The target is a CUB domain-containing protein from Panpulmonata.

Target sequence: MSCTDLWPIALSVFIIVSSPVFCKGKTNGRVIQTLEDEIGAENFTYYKLHRSGALRLELKSLLGDVDIYVSTEVQHPDYSNYDLKSETCGLDVIQIPSTMSRPVYIALFGHPNYLLSKYRLSTLEVEEPALDDYEILVDKYE

Starting minibinder: QPEVYPFDANDPFFREFYERNGLAGPPEPGRIRSLALLQMLYWEAAERLRASTDPAERRRLLALARQARDLLRRRQ

Folding the sequences together gives this model.
């Protein structure tokens, strides 16, 4: 069905311990752009991303539900034509590696169940993991 | 420009990797088609390795990360 909003219950618990929920293993990002807009059911809105380097797109559905599709080959991505997608409730995250071609085409899609949706799209600069020479410190054998 | 990098096709890591990252198309375990996907694979393996305490899992992740890193270094 539609996304279940656990907001009332999760909010009361979350206020006490929200610091542990951040992205284990994910790097913090520096926000370089944030925008908010509205989108109707089954409508598309398109953006282009020209900035090089490793980026993260964060799409928060403030009202309703908005999905995101990303491609470097298709100028108007959709639910059938994409390289990357996120269709979760509430928050959608897309990692854009530095080796992905630019421009990156972004499609936002208003979920059919919501006559009107409202979203916040943030673009962040992120650091990629270094190409380290990992070593096996200790090998356990049987 | 090589677009396909072979990895162990039987490693379930790739099905999970494709699903978690919303990657297009049916999964082809052990076949990475682009430099961008190879970089995402390294990213995923490195992040999991930092969190893993299981020796068998760590060994598999090290092998994947090393293979991806070596391929990435050749392309740079």
């Amino acid at each position: 069905m539609s996304c279940t909003d656990l907001w009332p219950i999760a909010l009361s618990v979350f206020i006490i311990v929200s610091s542990p929920v951040f992205c284990k293993g994910k790097t913090n990002g520096r926000v370089i752009q944030t925008l908010e807009d509205e989108i109707g059911a089954e409508n598309f809105t398109y953006y282009k991303l020209h900035r090089s380097g490793a980026l993260r797109l964060e799409l928060k559905s403030l009202l309703g539900d908005v999905d995101i599709y990303v491609s470097t080959e298709v100028q108007h991505p959709d639910y059938s034509n994409y390289d990357l997608k996120s269709e979760t409730c509430g928050l959608d995250v897309i990692q854009i590696p530095s080796t992905m071609s630019r421009p990156v085409y972004i499609a936002l899609f208003g979920h059919p169940n919501y006559l009107l949706s409202k979203y916040r799209l943030s673009t962040l600069e992120v650091e990629e993991p270094a190409l380290d020479d990992y070593e096996i410190l200790v090998d356990k054998y049987e | 420009q090589p677009e396909v990098y072979p990895f162990d096709a039987n490693d379930p890591f790739f099905r999970e990797f494709y699903e978690r990252n919303g990657l297009a198309g049916p999964p082809e375990p052990g076949r990475i088609r682009s430099l961008a996907l190879l970089q995402m694979l390294y990213w995923e393996a490195a992040e999991r390795l930092r969190a893993s305490t299981d020796p068998a899992e760590r060994r598999r992740l090290l092998a994947l990360a090393r293979q991806a890193r070596d391929l990435l270094r050749r392309r740079q």

All structures and binding outcomes here are computed predictions, not measurements.

## Variant 1: positions 23 and 50

Binder Leu23, in a loop, touches target Leu84, while Arg50, in helix 2, hydrogen-bonds to target Tyr134. Does Leu23 to Gly with Arg50 to Phe improve on the starting design?

Prediction: No, it is a step backward. The binder cannot be placed reliably. Losing either the hydrophobic contact or the hydrogen bond could be responsible.

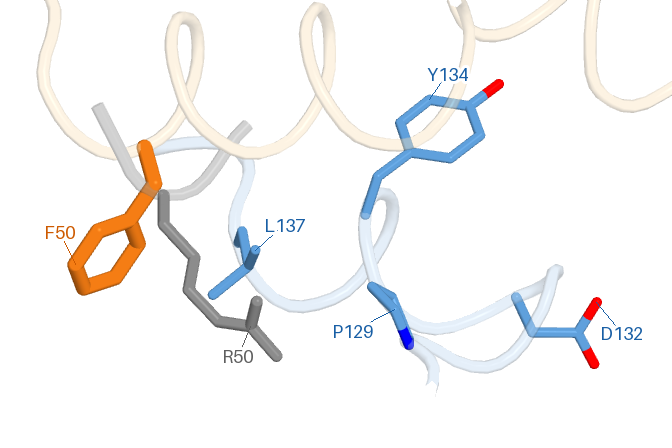
Arg50 to Phe near target Pro129, Asp132, Tyr134 and Leu137, with the old side chain gray, the new one orange and target residues blue. Throughout, dashed lines are the polar contacts of just the one model drawn; a bond that most other predictions lack is treated as absent in the text.

## Variant 2: positions 40 and 72

Binder Met40 rests against target Leu84 and Pro97, and Leu72, in helix 3, against target Leu131. Does Met40 to Phe with Leu72 to Phe weaken binding?

Prediction: Yes, the binder is weaker. Its position becomes uncertain, perhaps because a rigid ring fits poorly at one or both sites.

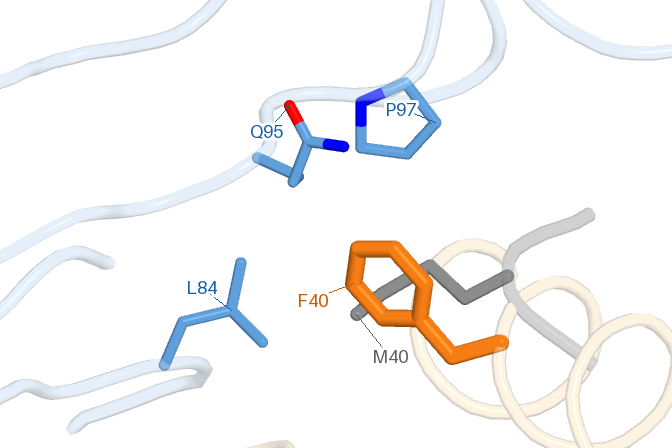
Met40 to Phe near target Leu84, Gln95 and Pro97.

## Variant 3: position 23

Could changing Leu23 to Pro, at the contact with target Leu84, cost the binder some grip?

Prediction: Yes, the grip loosens. No dependable binding arrangement emerges. Proline has less reach and restricts the backbone, which may unsettle the loop.

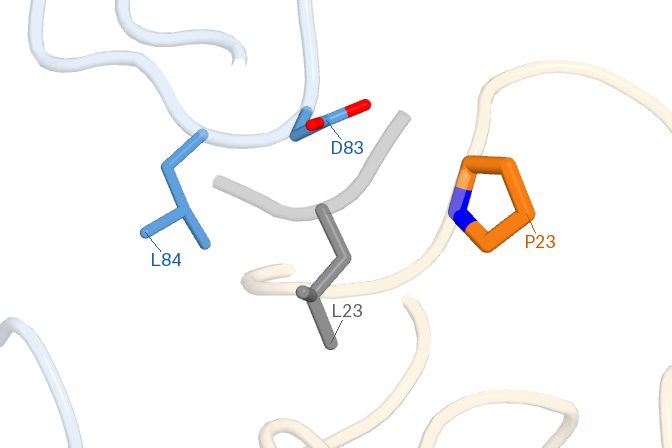
Leu23 to Pro, overlaid on the earlier pose, near target Asp83 and Leu84.

## Variant 4: position 6

Binder Pro6 lies in a loop without steady target contact. Which way does Pro6 to Glu shift affinity?

Prediction: Upward; affinity likely rises. Glu6 makes no steady contact either, and binder Leu49 loses touch with target Tyr134, so the contacts do not explain the gain. This variant becomes the current lead.

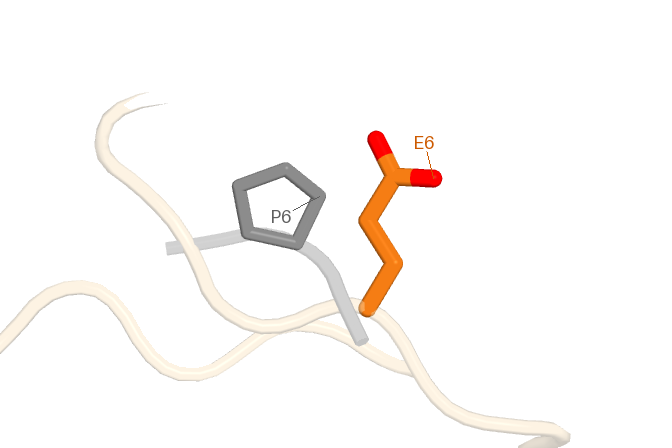
Pro6 to Glu, with no target residue close enough to draw.

## Variant 5: position 23

Binder Leu23 still meets target Leu84. Would Leu23 to Asn be a gain or a loss?

Prediction: A loss. The binder's placement is unreliable. Asparagine is similar in size but polar, so this result, alongside those for glycine and proline, suggests a need for leucine's hydrophobic reach.

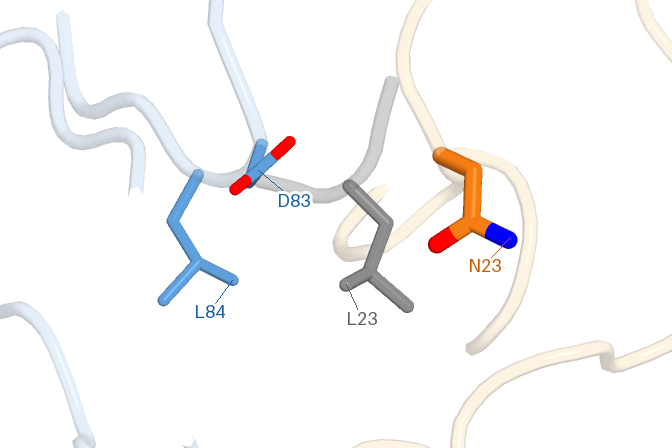
Leu23 to Asn, overlaid on the earlier pose, near target Asp83 and Leu84.

## Variant 6: position 49

In the current lead, Leu49 of helix 2 has no steady target contact. Is Leu49 to Val an improvement?

Prediction: No, it is a large step backward, with no trustworthy pose. The contacts offer no explanation, though valine generally suits helices less well than leucine.

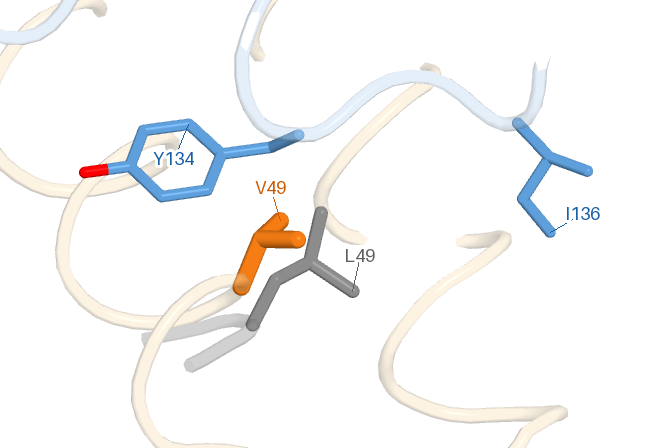
Leu49 to Val near target Tyr134 and Ile136.

## Variant 7: positions 46 and 65

Binder Ala46 touches target Pro129, while Ala65, in helix 3, has no steady partner. Does Ala46 to Met with Ala65 to Met weaken binding?

Prediction: Not weaker; much stronger, in fact. Met46 keeps Pro129 and reaches target Leu137, Met65 meets target Tyr134 and Leu137, and binder Leu49 gains target Tyr141. The long, flexible side chains probably fill space along the hydrophobic face of the target's helix. Both changes enter the current lead.

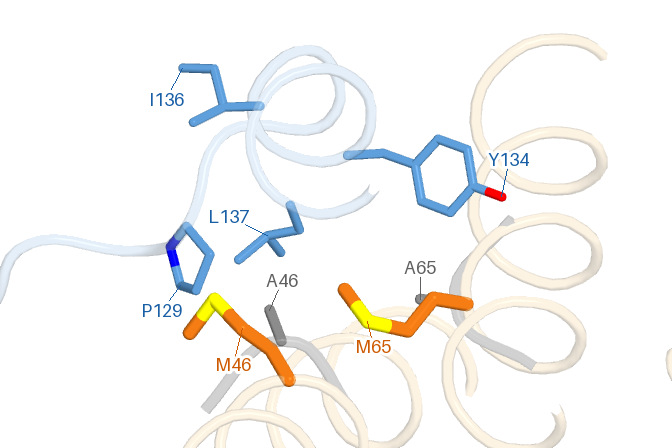
Ala46 to Met and Ala65 to Met near target Pro129, Tyr134, Ile136 and Leu137.

## Variant 8: positions 23 and 35

Binder Leu23 touches target Leu84, and Leu35 lies against target Thr99, hydrogen-bonding through its backbone. Could Leu23 to Pro with Leu35 to Arg loosen the grip?

Prediction: Yes, considerably. Pro23 only grazes target Tyr82, and Arg35 finds no steady partner. Binder Gly22, Ala24 and Ala36 lose backbone hydrogen bonds to the target, which new contacts with target Gln95 apparently cannot offset.

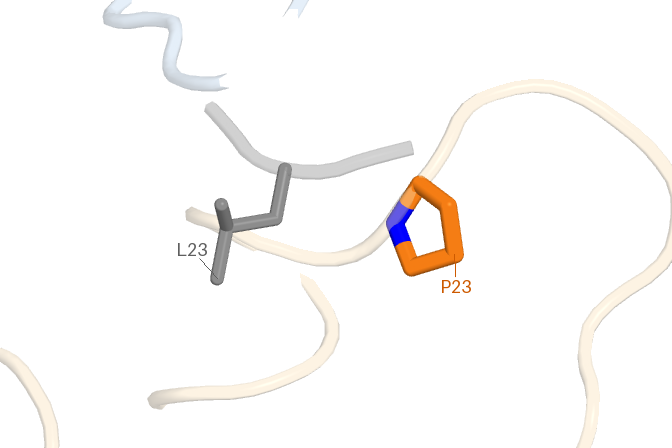
Leu23 to Pro, with the old binder overlaid on the new pose and no target residue close enough to draw.

## Variant 9: positions 36 and 58

Binder Ala36 touches target Met100 and hydrogen-bonds to Thr99 through its backbone. Arg58, in helix 3, leans on target Tyr141. Where does Ala36 to Arg with Arg58 to Glu send affinity?

Prediction: Sharply downward. The pose becomes uncertain. Arg36 may be too bulky, or Glu58 may be repelled by this acidic stretch of the target.

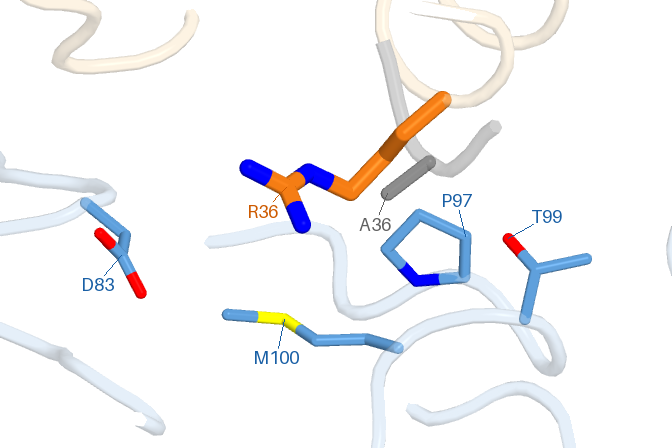
Ala36 to Arg near target Asp83, Pro97, Thr99 and Met100.

## Variant 10: positions 69 and 73

Binder Arg69 touches target Leu131 and Tyr134 and forms a salt bridge with Glu135. Arg73 pairs with target Asp132. Would Arg69 to Leu with Arg73 to Glu be a gain or a loss?

Prediction: A large loss. Leu69 keeps the hydrophobic contacts, but the salt bridges vanish and Glu73 has no steady partner. Helix 2 also loses contacts. Positive charge probably matters opposite these target acids.

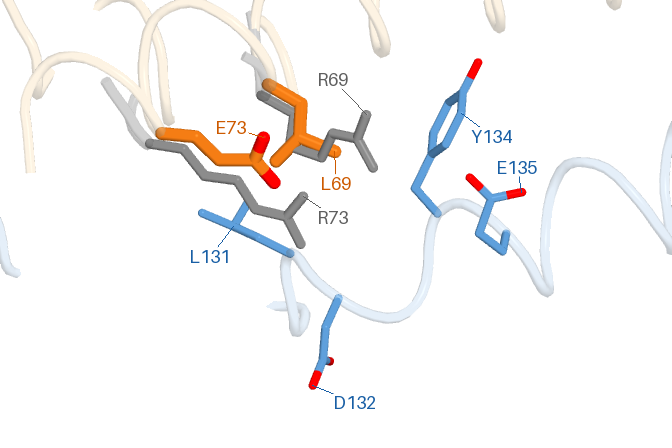
Arg69 to Leu and Arg73 to Glu near target Leu131, Asp132, Tyr134 and Glu135.

## Variant 11: positions 36 and 58

Binder Ala36 sits against target Thr99 and Met100, and Arg58 against target Tyr141. Does Ala36 to Asp with Arg58 to Lys improve on the current lead?

Prediction: No, it is about on par. Asp36 hydrogen-bonds to Thr99 and the Met100 backbone, and Lys58 keeps Tyr141, but binder Ala24 and Leu35 lose backbone hydrogen bonds. Gains and losses seem to cancel, and the lead stays.

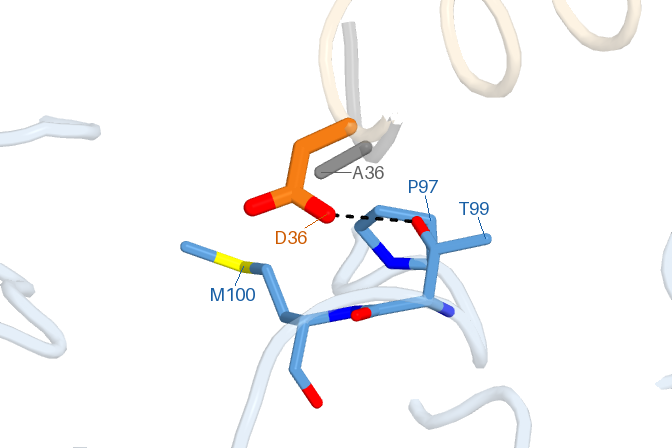
Ala36 to Asp near target Pro97, Thr99 and Met100.

## Variant 12: position 39

Binder Gln39 touches target Pro97 and Glu128 and hydrogen-bonds to Thr99. Does Gln39 to Glu make a weaker binder?

Prediction: Yes, a weaker one. Glu39 hydrogen-bonds to target Ser98 and Thr99 but brings negative charge close to Glu128. Repulsion likely outweighs those bonds.

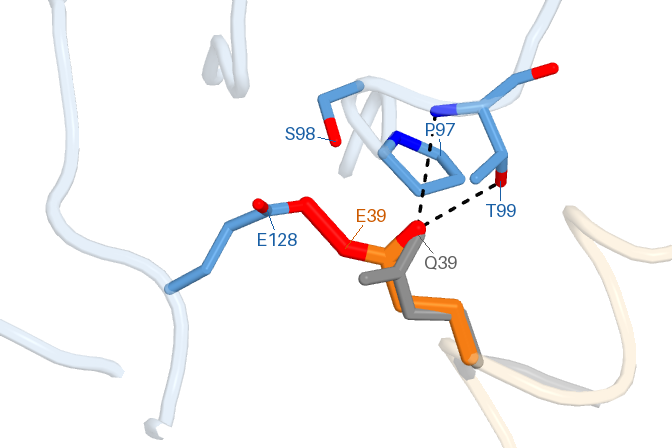
Gln39 to Glu near target Pro97, Ser98, Thr99 and Glu128.

## Variant 13: positions 35 and 46

Binder Leu35 contacts target Thr99, while Met46 spans target Pro129 and Leu137. Could Leu35 to Arg with Met46 to Ala cost some grip?

Prediction: Yes, the grip loosens. Arg35 again lacks a steady partner, and Ala46 reaches only Pro129. Either loss could contribute.

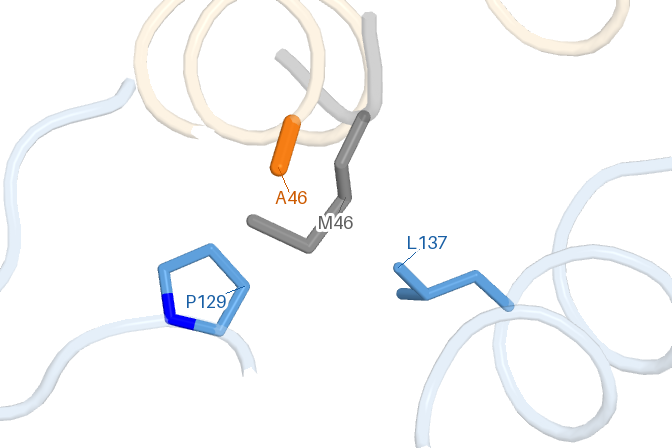
Met46 to Ala near target Pro129 and Leu137.

## Variant 14: positions 22 and 66

Binder Gly22 hydrogen-bonds to target Lys85, backbone to backbone, and Arg66 rests on target Tyr134. Which way does Gly22 to Met with Arg66 to Val move affinity?

Prediction: Steeply downward, leaving the binder's placement in doubt. The loop may need glycine's flexibility, or valine may be too short to reach Tyr134.

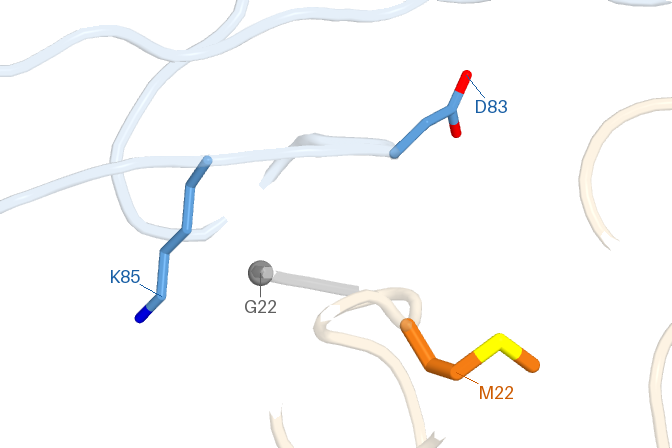
Gly22 to Met, overlaid on the earlier pose, near target Asp83 and Lys85.

## Variant 15: positions 37 and 44

Neither Leu37 nor Glu44, in binder helix 2, steadily touches the target. Would Leu37 to Pro with Glu44 to Phe be a gain or a loss?

Prediction: A gain. Neither new residue makes steady contact, although binder Leu62 now reaches target Glu142. The effect may be indirect, and the contacts leave its cause unclear. Both changes join the current lead.

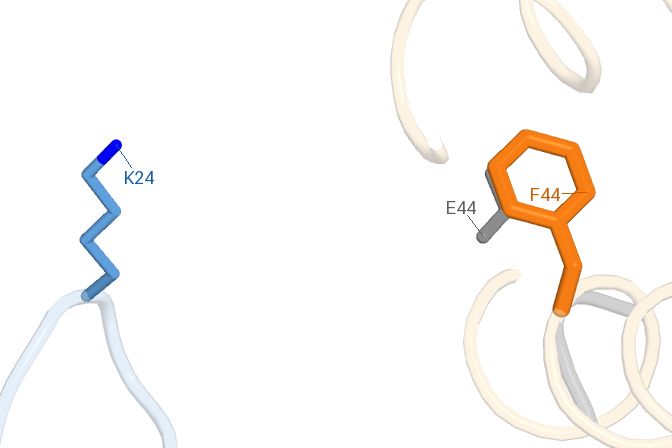
Glu44 to Phe near target Lys24.

## Variant 16: positions 46 and 72

Binder Met46 touches target Pro129 and Leu137, and Leu72 touches target Leu131. Is Met46 to Arg with Leu72 to Val an improvement?

Prediction: No, it is a major setback. Val72 keeps Leu131, but Arg46 loses Leu137. The binder shifts, and its Tyr42 loses target Pro129 and a hydrogen bond to the Ala130 backbone. Charge may suit this hydrophobic patch poorly, though valine could share the blame.

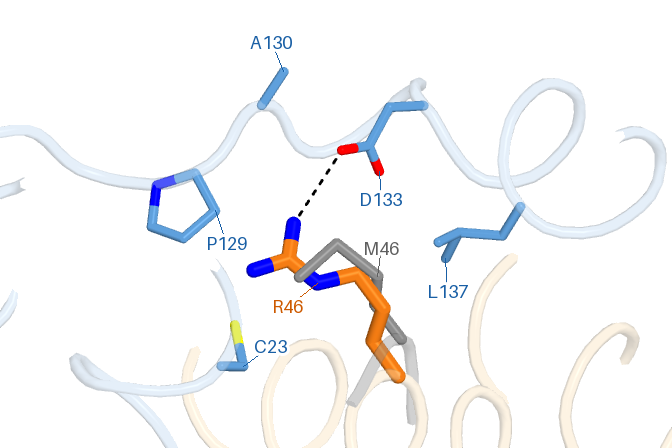
Met46 to Arg near target Cys23, Pro129, Ala130, Asp133 and Leu137.

## What the target wants

Variant 15 is the best overall, predicted to bind far better than the start. It carries Pro6 to Glu, Leu37 to Pro, Glu44 to Phe, Ala46 to Met and Ala65 to Met.

Final sequence: QPEVYEFDANDPFFREFYERNGLAGPPEPGRIRSLAPLQMLYWFAMERLRASTDPAERRRLLALMRQARDLLRRRQ

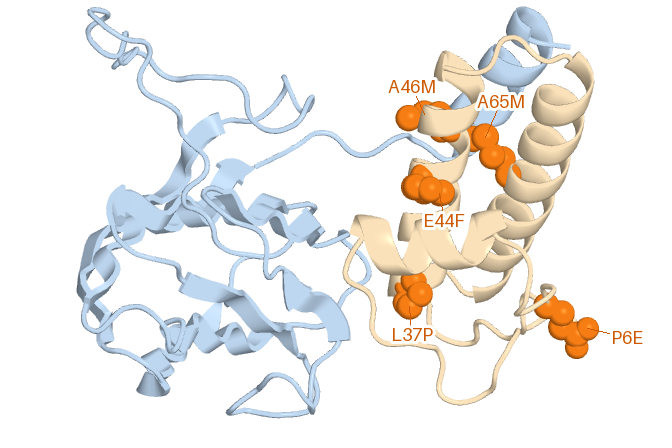
The final complex, with the target pale blue, the binder pale orange and changed side chains as orange spheres.

The predictions favor long hydrophobic side chains along the target's Pro129 to Tyr141 stretch, supplied by binder Met46, Leu49, Leu62, Met65 and Leu72, with aromatic Tyr42 and Trp43 beside target Pro129. They also favor positive charge at binder positions 69 and 73, opposite target Glu135 and Asp132.

Elsewhere, the favored design keeps binder Gly22 and Ala24 backbone-bonded to target Lys85 and Asp83, Leu23 and Met40 against target Leu84, and neutral, polar Gln39 between target Thr99 and Glu128.

The clearest changes to avoid are proline or asparagine at binder position 23, glutamate at 39 and valine at 49. Arginine at 35, 36 or 46 and phenylalanine at 40 or 72 also look unfavorable, but each appears only alongside another change.